Engineer: The target is a YHS domain-containing protein from Alphaproteobacteria.

Target sequence: MICHGILKTPGKVLAASIMFGIGAITPASAEELLNTHEGVAMDGFDVVAYFSENAPAVGLEQHAITYKGSEWLFSSAENAAAFESSPEKYAPQFNGFCSYAVSEGYGAEVDFIKGWAVLDGKLYLNWNEETKDEFVAEHTTRVGSAESAWPAVHSGIQDGSVPLYRHADEPTEGISHPQTQDFNG

Starting minibinder: SVSEELARELRAYRRDPDLQDLIDDAEIAEAEYDDVRSIPRADRNSVRYLELYAPYSRAFRKFKRALKEFLERNFDEDEAERIFERYVDRFDID

Computed backbone of the complex, before any changes:
Amino acid sequence: MICHGILKTPGKVLAASIMFGIGAITPASAEELLNTHEGVAMDGFDVVAYFSENAPAVGLEQHAITYKGSEWLFSSAENAAAFESSPEKYAPQFNGFCSYAVSEGYGAEVDFIKGWAVLDGKLYLNWNEETKDEFVAEHTTRVGSAESAWPAVHSGIQDGSVPLYRHADEPTEGISHPQTQDFNG
Amino acid sequence: SVSEELARELRAYRRDPDLQDLIDDAEIAEAEYDDVRSIPRADRNSVRYLELYAPYSRAFRKFKRALKEFLERNFDEDEAERIFERYVDRFDID
Repeated sequence: MICHGILKTPGKVLAASIMFGIGAITPASAEELLNTHEGVAMDGFDVVAYFSENAPAVGLEQHAITYKGSEWLFSSAENAAAFESSPEKYAPQFNGFCSYAVSEGYGAEVDFIKGWAVLDGKLYLNWNEETKDEFVAEHTTRVGSAESAWPAVHSGIQDGSVPLYRHADEPTEGISHPQTQDFNG
Repeated sequence: SVSEELARELRAYRRDPDLQDLIDDAEIAEAEYDDVRSIPRADRNSVRYLELYAPYSRAFRKFKRALKEFLERNFDEDEAERIFERYVDRFDID
């Protein structure tokens, strides 16, 4: 018997877990699609710094925590320890995708330097500073809308049925948010 | 430069299509590294520094992954680790 299988397929053999949607909870880890860059969450920004310093800070590779299949980098050992002990306290809402976009039913990248806000102890990320300002101004309505839309947006980004807008494809200096011309049907 | 040294050290693999991709990754990472380290230390909390650091960090992580995978396929574990550390240590932003 000869095995020729150079199995290159990453084969997320998660197909079998589809059957668990019958009145039971779906395993939370089945949709661990984080907004990452080269396997790093937050594009390497220290997620704790938004809370502790009210400012973005670059994370360092010597202060890294693996969480939900991605690397999270921190500017200090203290911040790494804080995250490790309570990651759900610091992790961004909507897996680091644009909160405004989620509230509108689609996905978008974020500006980690100017597009962040901490509201009621939770970190929300947005496409750019102007989009963050709009999200904050309407947050009491938009948070609820985003929370309601998130399950569909999350799985839709992963399977391609929901668009994910990227800064590289939308060089949008001077606009508040990428437009989806026919998406909100 | 890191990309030239790497190309020279790994020239026995020059027909391997993954080598050219690795060299390209090294070139990009080193260019981004040079931009970041050109920022004076006193300005390393500025918006400008943060904007340069993110693309550097992405390019360096991509280079490290590519280098690690290439070395693990082609060298024994001890030698792969020694080569990896030597090139990765070239990217010290103190």

Analyst: Every structure and binding outcome here is a computer prediction, not a measurement.

Engineer: The first trial makes the binder swaps R58→D and F60→M. Tell me if they compromise binding.

Analyst: Yes, predicted binding is badly compromised. R58, on the binder's third helix, lies against the target's H37 and forms a salt bridge with its D43, while F60 only grazes the target's E61. The variant has no reliable placement on the target. Putting an acid opposite D43 is the likely problem, though the swaps aren't separated.

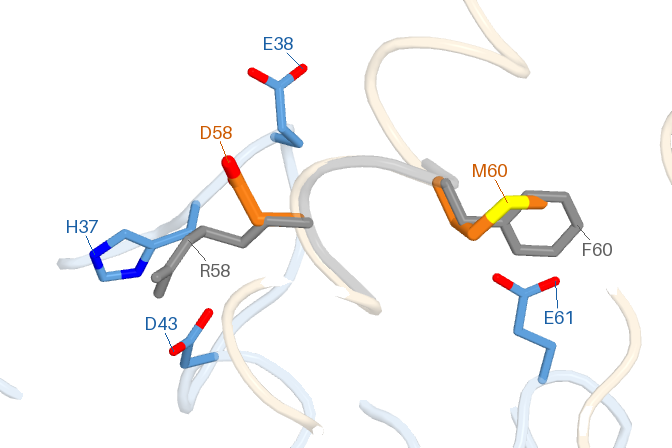
R58→D and F60→M, overlaid on the earlier pose near the target's H37, E38, D43 and E61, with old side chains gray, new ones orange and target residues blue. In every panel, a dashed line is a polar contact in that particular model; the text counts only contacts that most of the models share.

Engineer: Tell me plainly whether E51→P with R61→K helps or harms binding.

Analyst: It harms predicted binding severely. The binder's E51 rests on the target's I113, and its R61 touches the target's E38 and V40 and pairs with D43. After the swaps, no convincing complex emerges. Lysine keeps the charge, whereas proline tends to disrupt a helix, so I suspect the proline without being able to single it out.

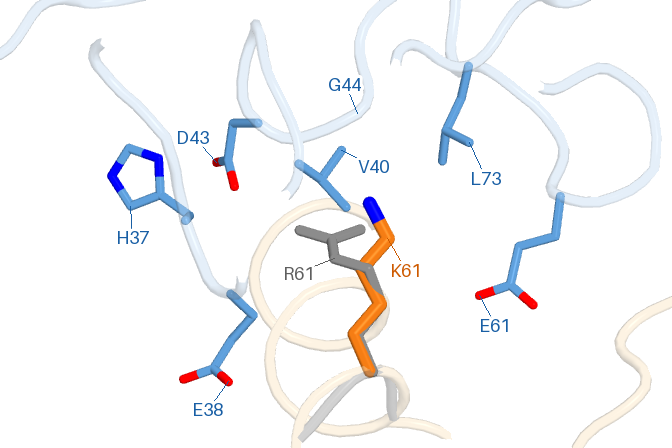
R61→K, overlaid on the earlier pose among target residues including E38, V40 and D43.

Engineer: I need a binder at least as good as the starting one. Does E51→R clear that bar?

Analyst: Yes, it is predicted to surpass it and becomes the working design. Arginine keeps the glutamate's contact with the target's I113 and adds a salt bridge to its D111. The pose shifts, and the binder's V47 gains contact with the target's K114. The gain probably comes from offering D111 an opposite charge instead of a like one.

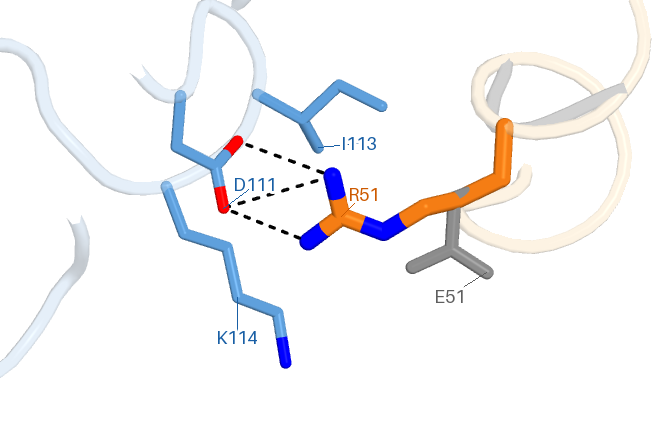
E51→R beside the target's D111, I113 and K114.

Engineer: Would E69→Q help or hurt the interaction?

Analyst: Neither, really, in the prediction. The pose moves, but neither side chain at this third-helix position keeps contact with the target, so removing the charge seems to matter little. E69 stays.

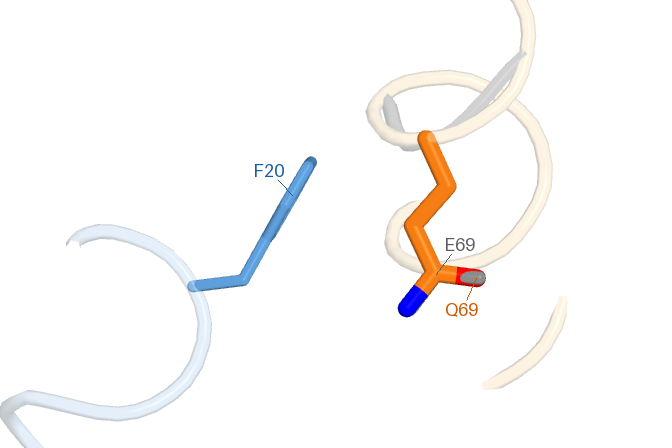
E69→Q with the target's F20, the old binder overlaid on the new pose.

Engineer: Tell me if V47→A with R58→E compromises binding.

Analyst: Yes, the predicted loss is large. In the working design, V47 sits against the target's I113 and K114, and R58 pairs with its D43. The variant finds no dependable pose. Alanine offers less surface for packing and glutamate should repel D43, so either swap could contribute.

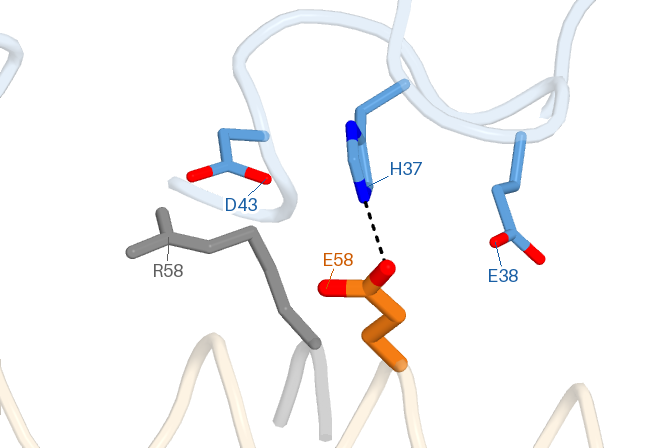
R58→E near the target's H37, E38 and D43.

Engineer: Plainly, does R51→N with R58→Y help or harm?

Analyst: It harms modelled binding greatly. These arginines pair with the target's D111 and D43 respectively, and without them the binder's placement is uncertain. Asparagine and tyrosine can form hydrogen bonds, but neither supplies a positive charge. That may explain the loss, though I can't divide it between them.

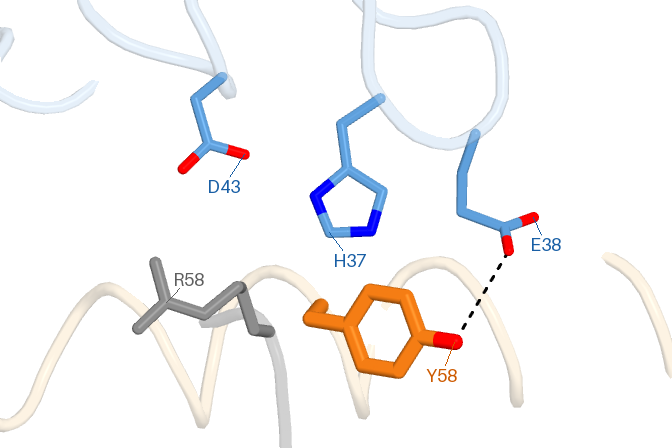
R58→Y near the target's H37, E38 and D43.

Engineer: Is a variant with Y53→E and R58→S at least as good as the working design?

Analyst: No, it is predicted to fall far short. The binder's Y53 leans on the target's V58, and its R58 engages H37 and D43. No trustworthy pose remains after the swaps. Glutamate is a poor partner for valine, and serine is short and uncharged. Every replacement of R58 so far accompanies a large loss, but always alongside another swap.

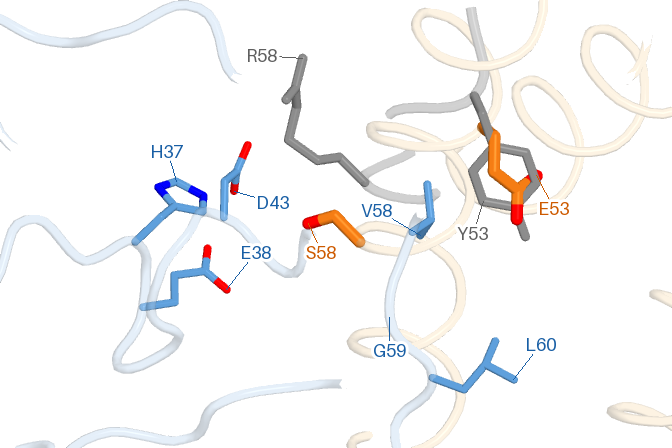
R58→S and Y53→E with target residues including H37, D43 and V58.

Engineer: Would E72→S with D92→K help or hurt?

Analyst: Neither, as modelled. Binder position 72 is on the third helix and 92 is in the tail, and neither holds a lasting target contact before or after. The pose shifts, with the binder's R58 packing against the target's E38 in place of D43, to no clear benefit. Neither swap is kept.

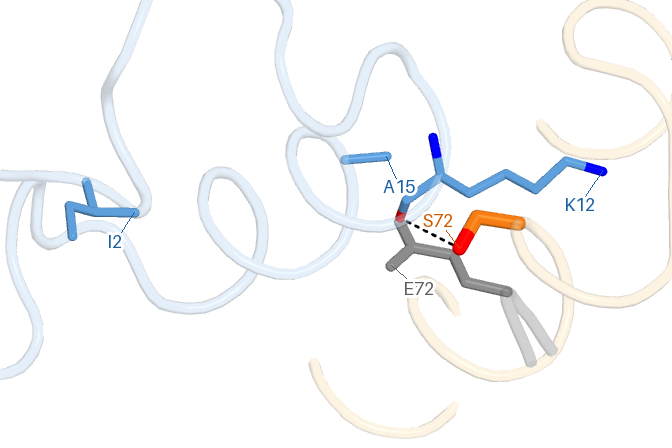
E72→S with the target's I2, K12 and A15.

Engineer: Tell me if R61→M with R73→A compromises binding.

Analyst: It doesn't. Predicted binding strengthens, and both swaps enter the working design. Beforehand, the binder's R61 touches the target's E38 and V40 and, in this pose, pairs with the target's E61. Methionine gives up that salt bridge and nestles against the target's V40 and L73, a nonpolar patch that plausibly suits it better. At binder position 73, arginine has no stable contact and alanine just brushes the target's V13.

Elsewhere, the binder's Y49 gains contact with the target's V58, and Y53 settles against the target's G44 and hydrogen-bonds to its backbone, while V47 loses the target's I113. This trial alone can't assign the credit.

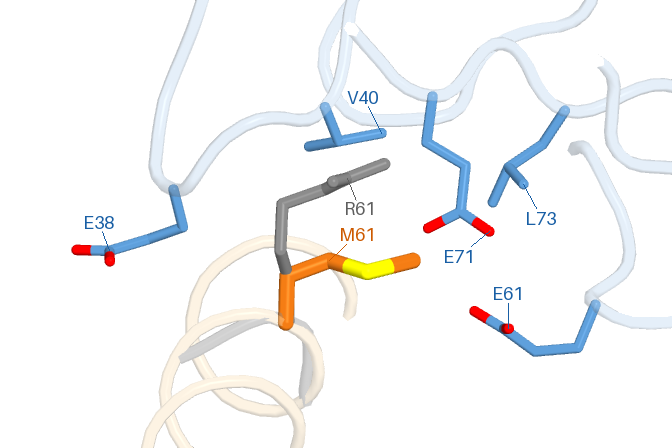
R61→M among the target's E38, V40, E61, E71 and L73, the old binder overlaid on the new pose.

Engineer: Tell me plainly whether K64→R helps or harms.

Analyst: It helps predicted binding, so R64 joins the working design. The lysine, on the third helix, forms salt bridges with the target's E61 and E71, while arginine retains only the one with E61. Other binder residues gain packing, however: Y53 with the target's G59, A54 with D43, and M61 with E71. The benefit may come from a closer fit along the helix, since the salt bridges don't explain it.

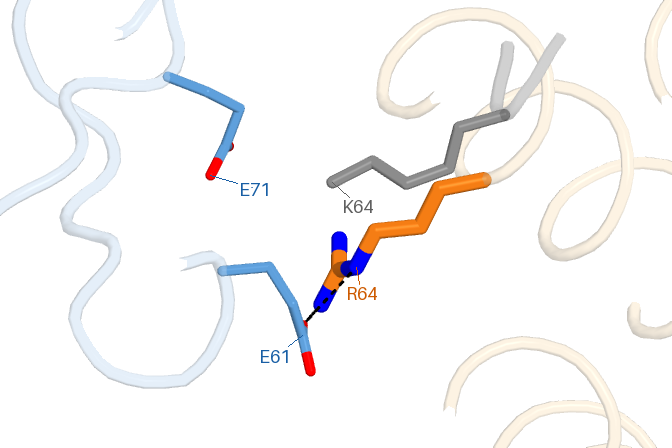
K64→R beside the target's E61 and E71.

Engineer: Does M61→R match or beat the working design?

Analyst: No, it falls well short in the prediction. Methionine lies against the target's V40, E71 and L73. Arginine keeps V40, touches E38 and pairs with the target's E61, but loses E71 and L73. The pose shifts, the binder's Y49 leaves the target's V58, and Y53 loses its packing and hydrogen bond with G44.

This lone reversal shows that methionine matters here. Its nonpolar packing apparently seats the helix in a way that outweighs a salt bridge.

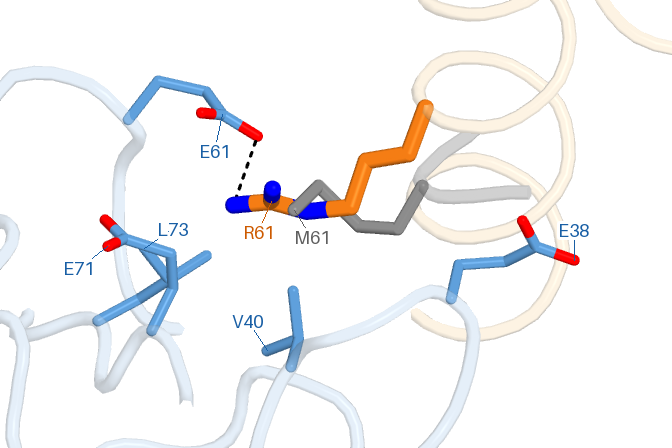
M61→R among the target's E38, V40, E61, E71 and L73.

Engineer: Would D16→Q help or hurt?

Analyst: Neither, really; expected binding is about the same. D16, in a binder loop, only skims the target's K12, and glutamine makes no persistent contact. So faint a touch probably contributes little. D16 stays.

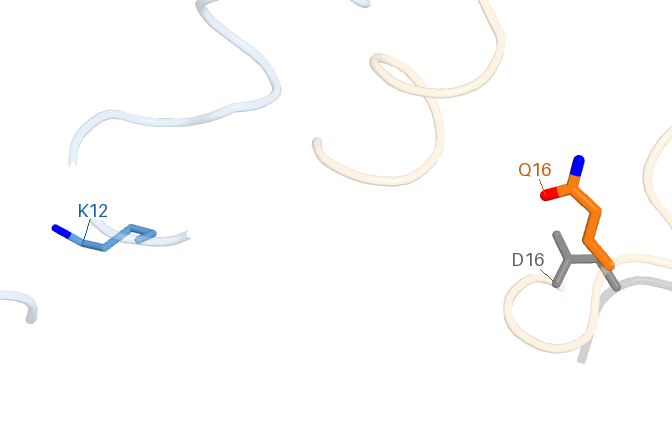
D16→Q near the target's K12.

Engineer: Tell me if D21→E with A54→P compromises binding.

Analyst: Yes, computed binding drops sharply. Position 21, on the binder's second helix, has no regular target contact with either acid. A54, on the third, fits against the target's D43 and F45, and proline keeps only F45. The pose shifts, separating the binder's V47 from the target's K114 and undoing Y53's hold on the target's G44. The proline looks the likelier cause.

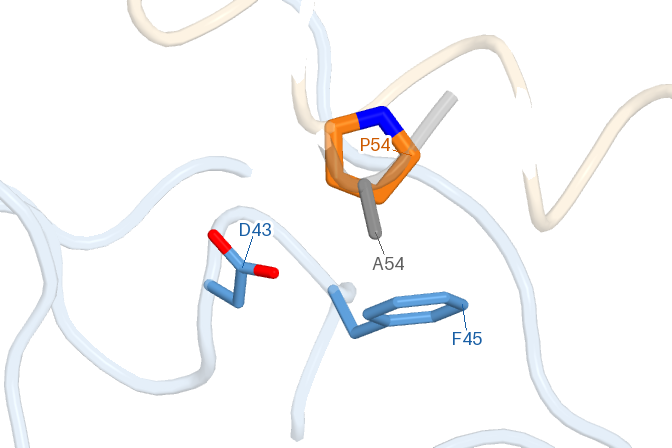
A54→P beside the target's D43 and F45.

Engineer: Does A54→P by itself help or harm?

Analyst: It harms predicted binding heavily too. Again the pose moves, position 54 loses the target's D43, and the same V47 and Y53 contacts disappear. Proline is therefore enough to cause a large loss. It lacks the backbone hydrogen that a helix uses for bonding, and probably distorts this closely fitted stretch.

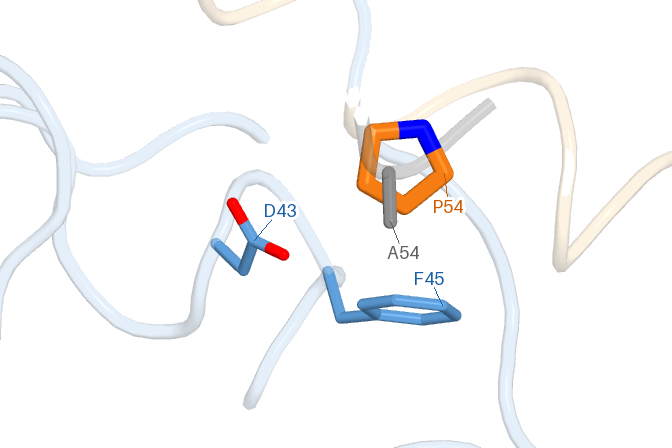
A54→P alone, with the target's D43 and F45.

Engineer: Is N74→H at least as good as the working design?

Analyst: Yes, it is predicted to roughly match it. N74, on the third helix, barely reaches the target's K8 and K12, and histidine holds no steady contact. Those marginal contacts appear dispensable, but the swap brings no gain and isn't kept.

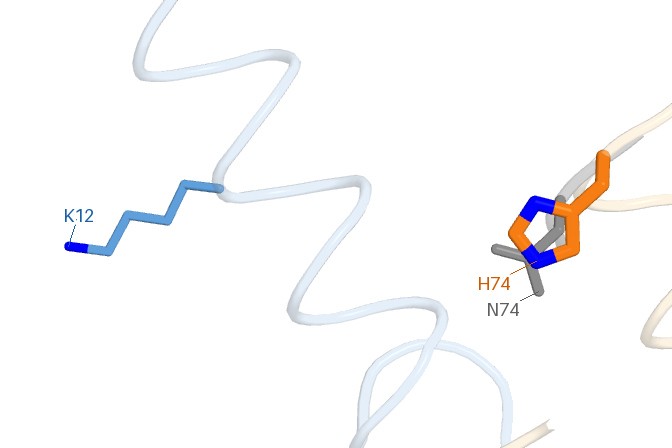
N74→H near the target's K12.

Engineer: Which design comes out best overall?

Analyst: The one carrying E51→R, R61→M, K64→R and R73→A. It is predicted to bind far better than the starting design, with a confidently modelled interface.

Final sequence: SVSEELARELRAYRRDPDLQDLIDDAEIAEAEYDDVRSIPRADRNSVRYLRLYAPYSRAFMKFRRALKEFLEANFDEDEAERIFERYVDRFDID

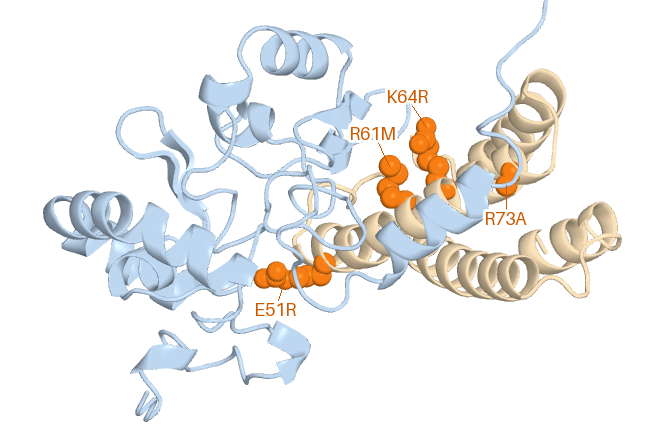
The whole final complex, with the target pale blue, the binder pale orange and the side chains that differ from the start as orange spheres.

Engineer: What does this target want from a binder?

Analyst: The predictions favor an unbroken third helix that presents arginines to the target's acidic loop residues: R51 to D111, R58 to D43 and R64 to E61. The evidence is direct for positions 51 and 64, and suggestive for 58, which never changes alone.

Among those charges, they favor close nonpolar packing. Binder position 61 does better with methionine against the target's V40 and L73 than with arginine, and 54 suits a small, helix-friendly alanine against the target's D43 and F45. The binder's Y53 lays its ring against the target's F45 and V58 and hydrogen-bonds to the backbone of G44 and G59. Its V47 and L50 cover the target's I113, though none of these three binder residues is tested alone.

The swaps tried at peripheral binder positions 16, 69, 72, 74 and 92 make little predicted difference. The things to avoid are proline in the binding helix, acids facing the target's D43 or D111, and trading the packing at binder position 61 for a salt bridge.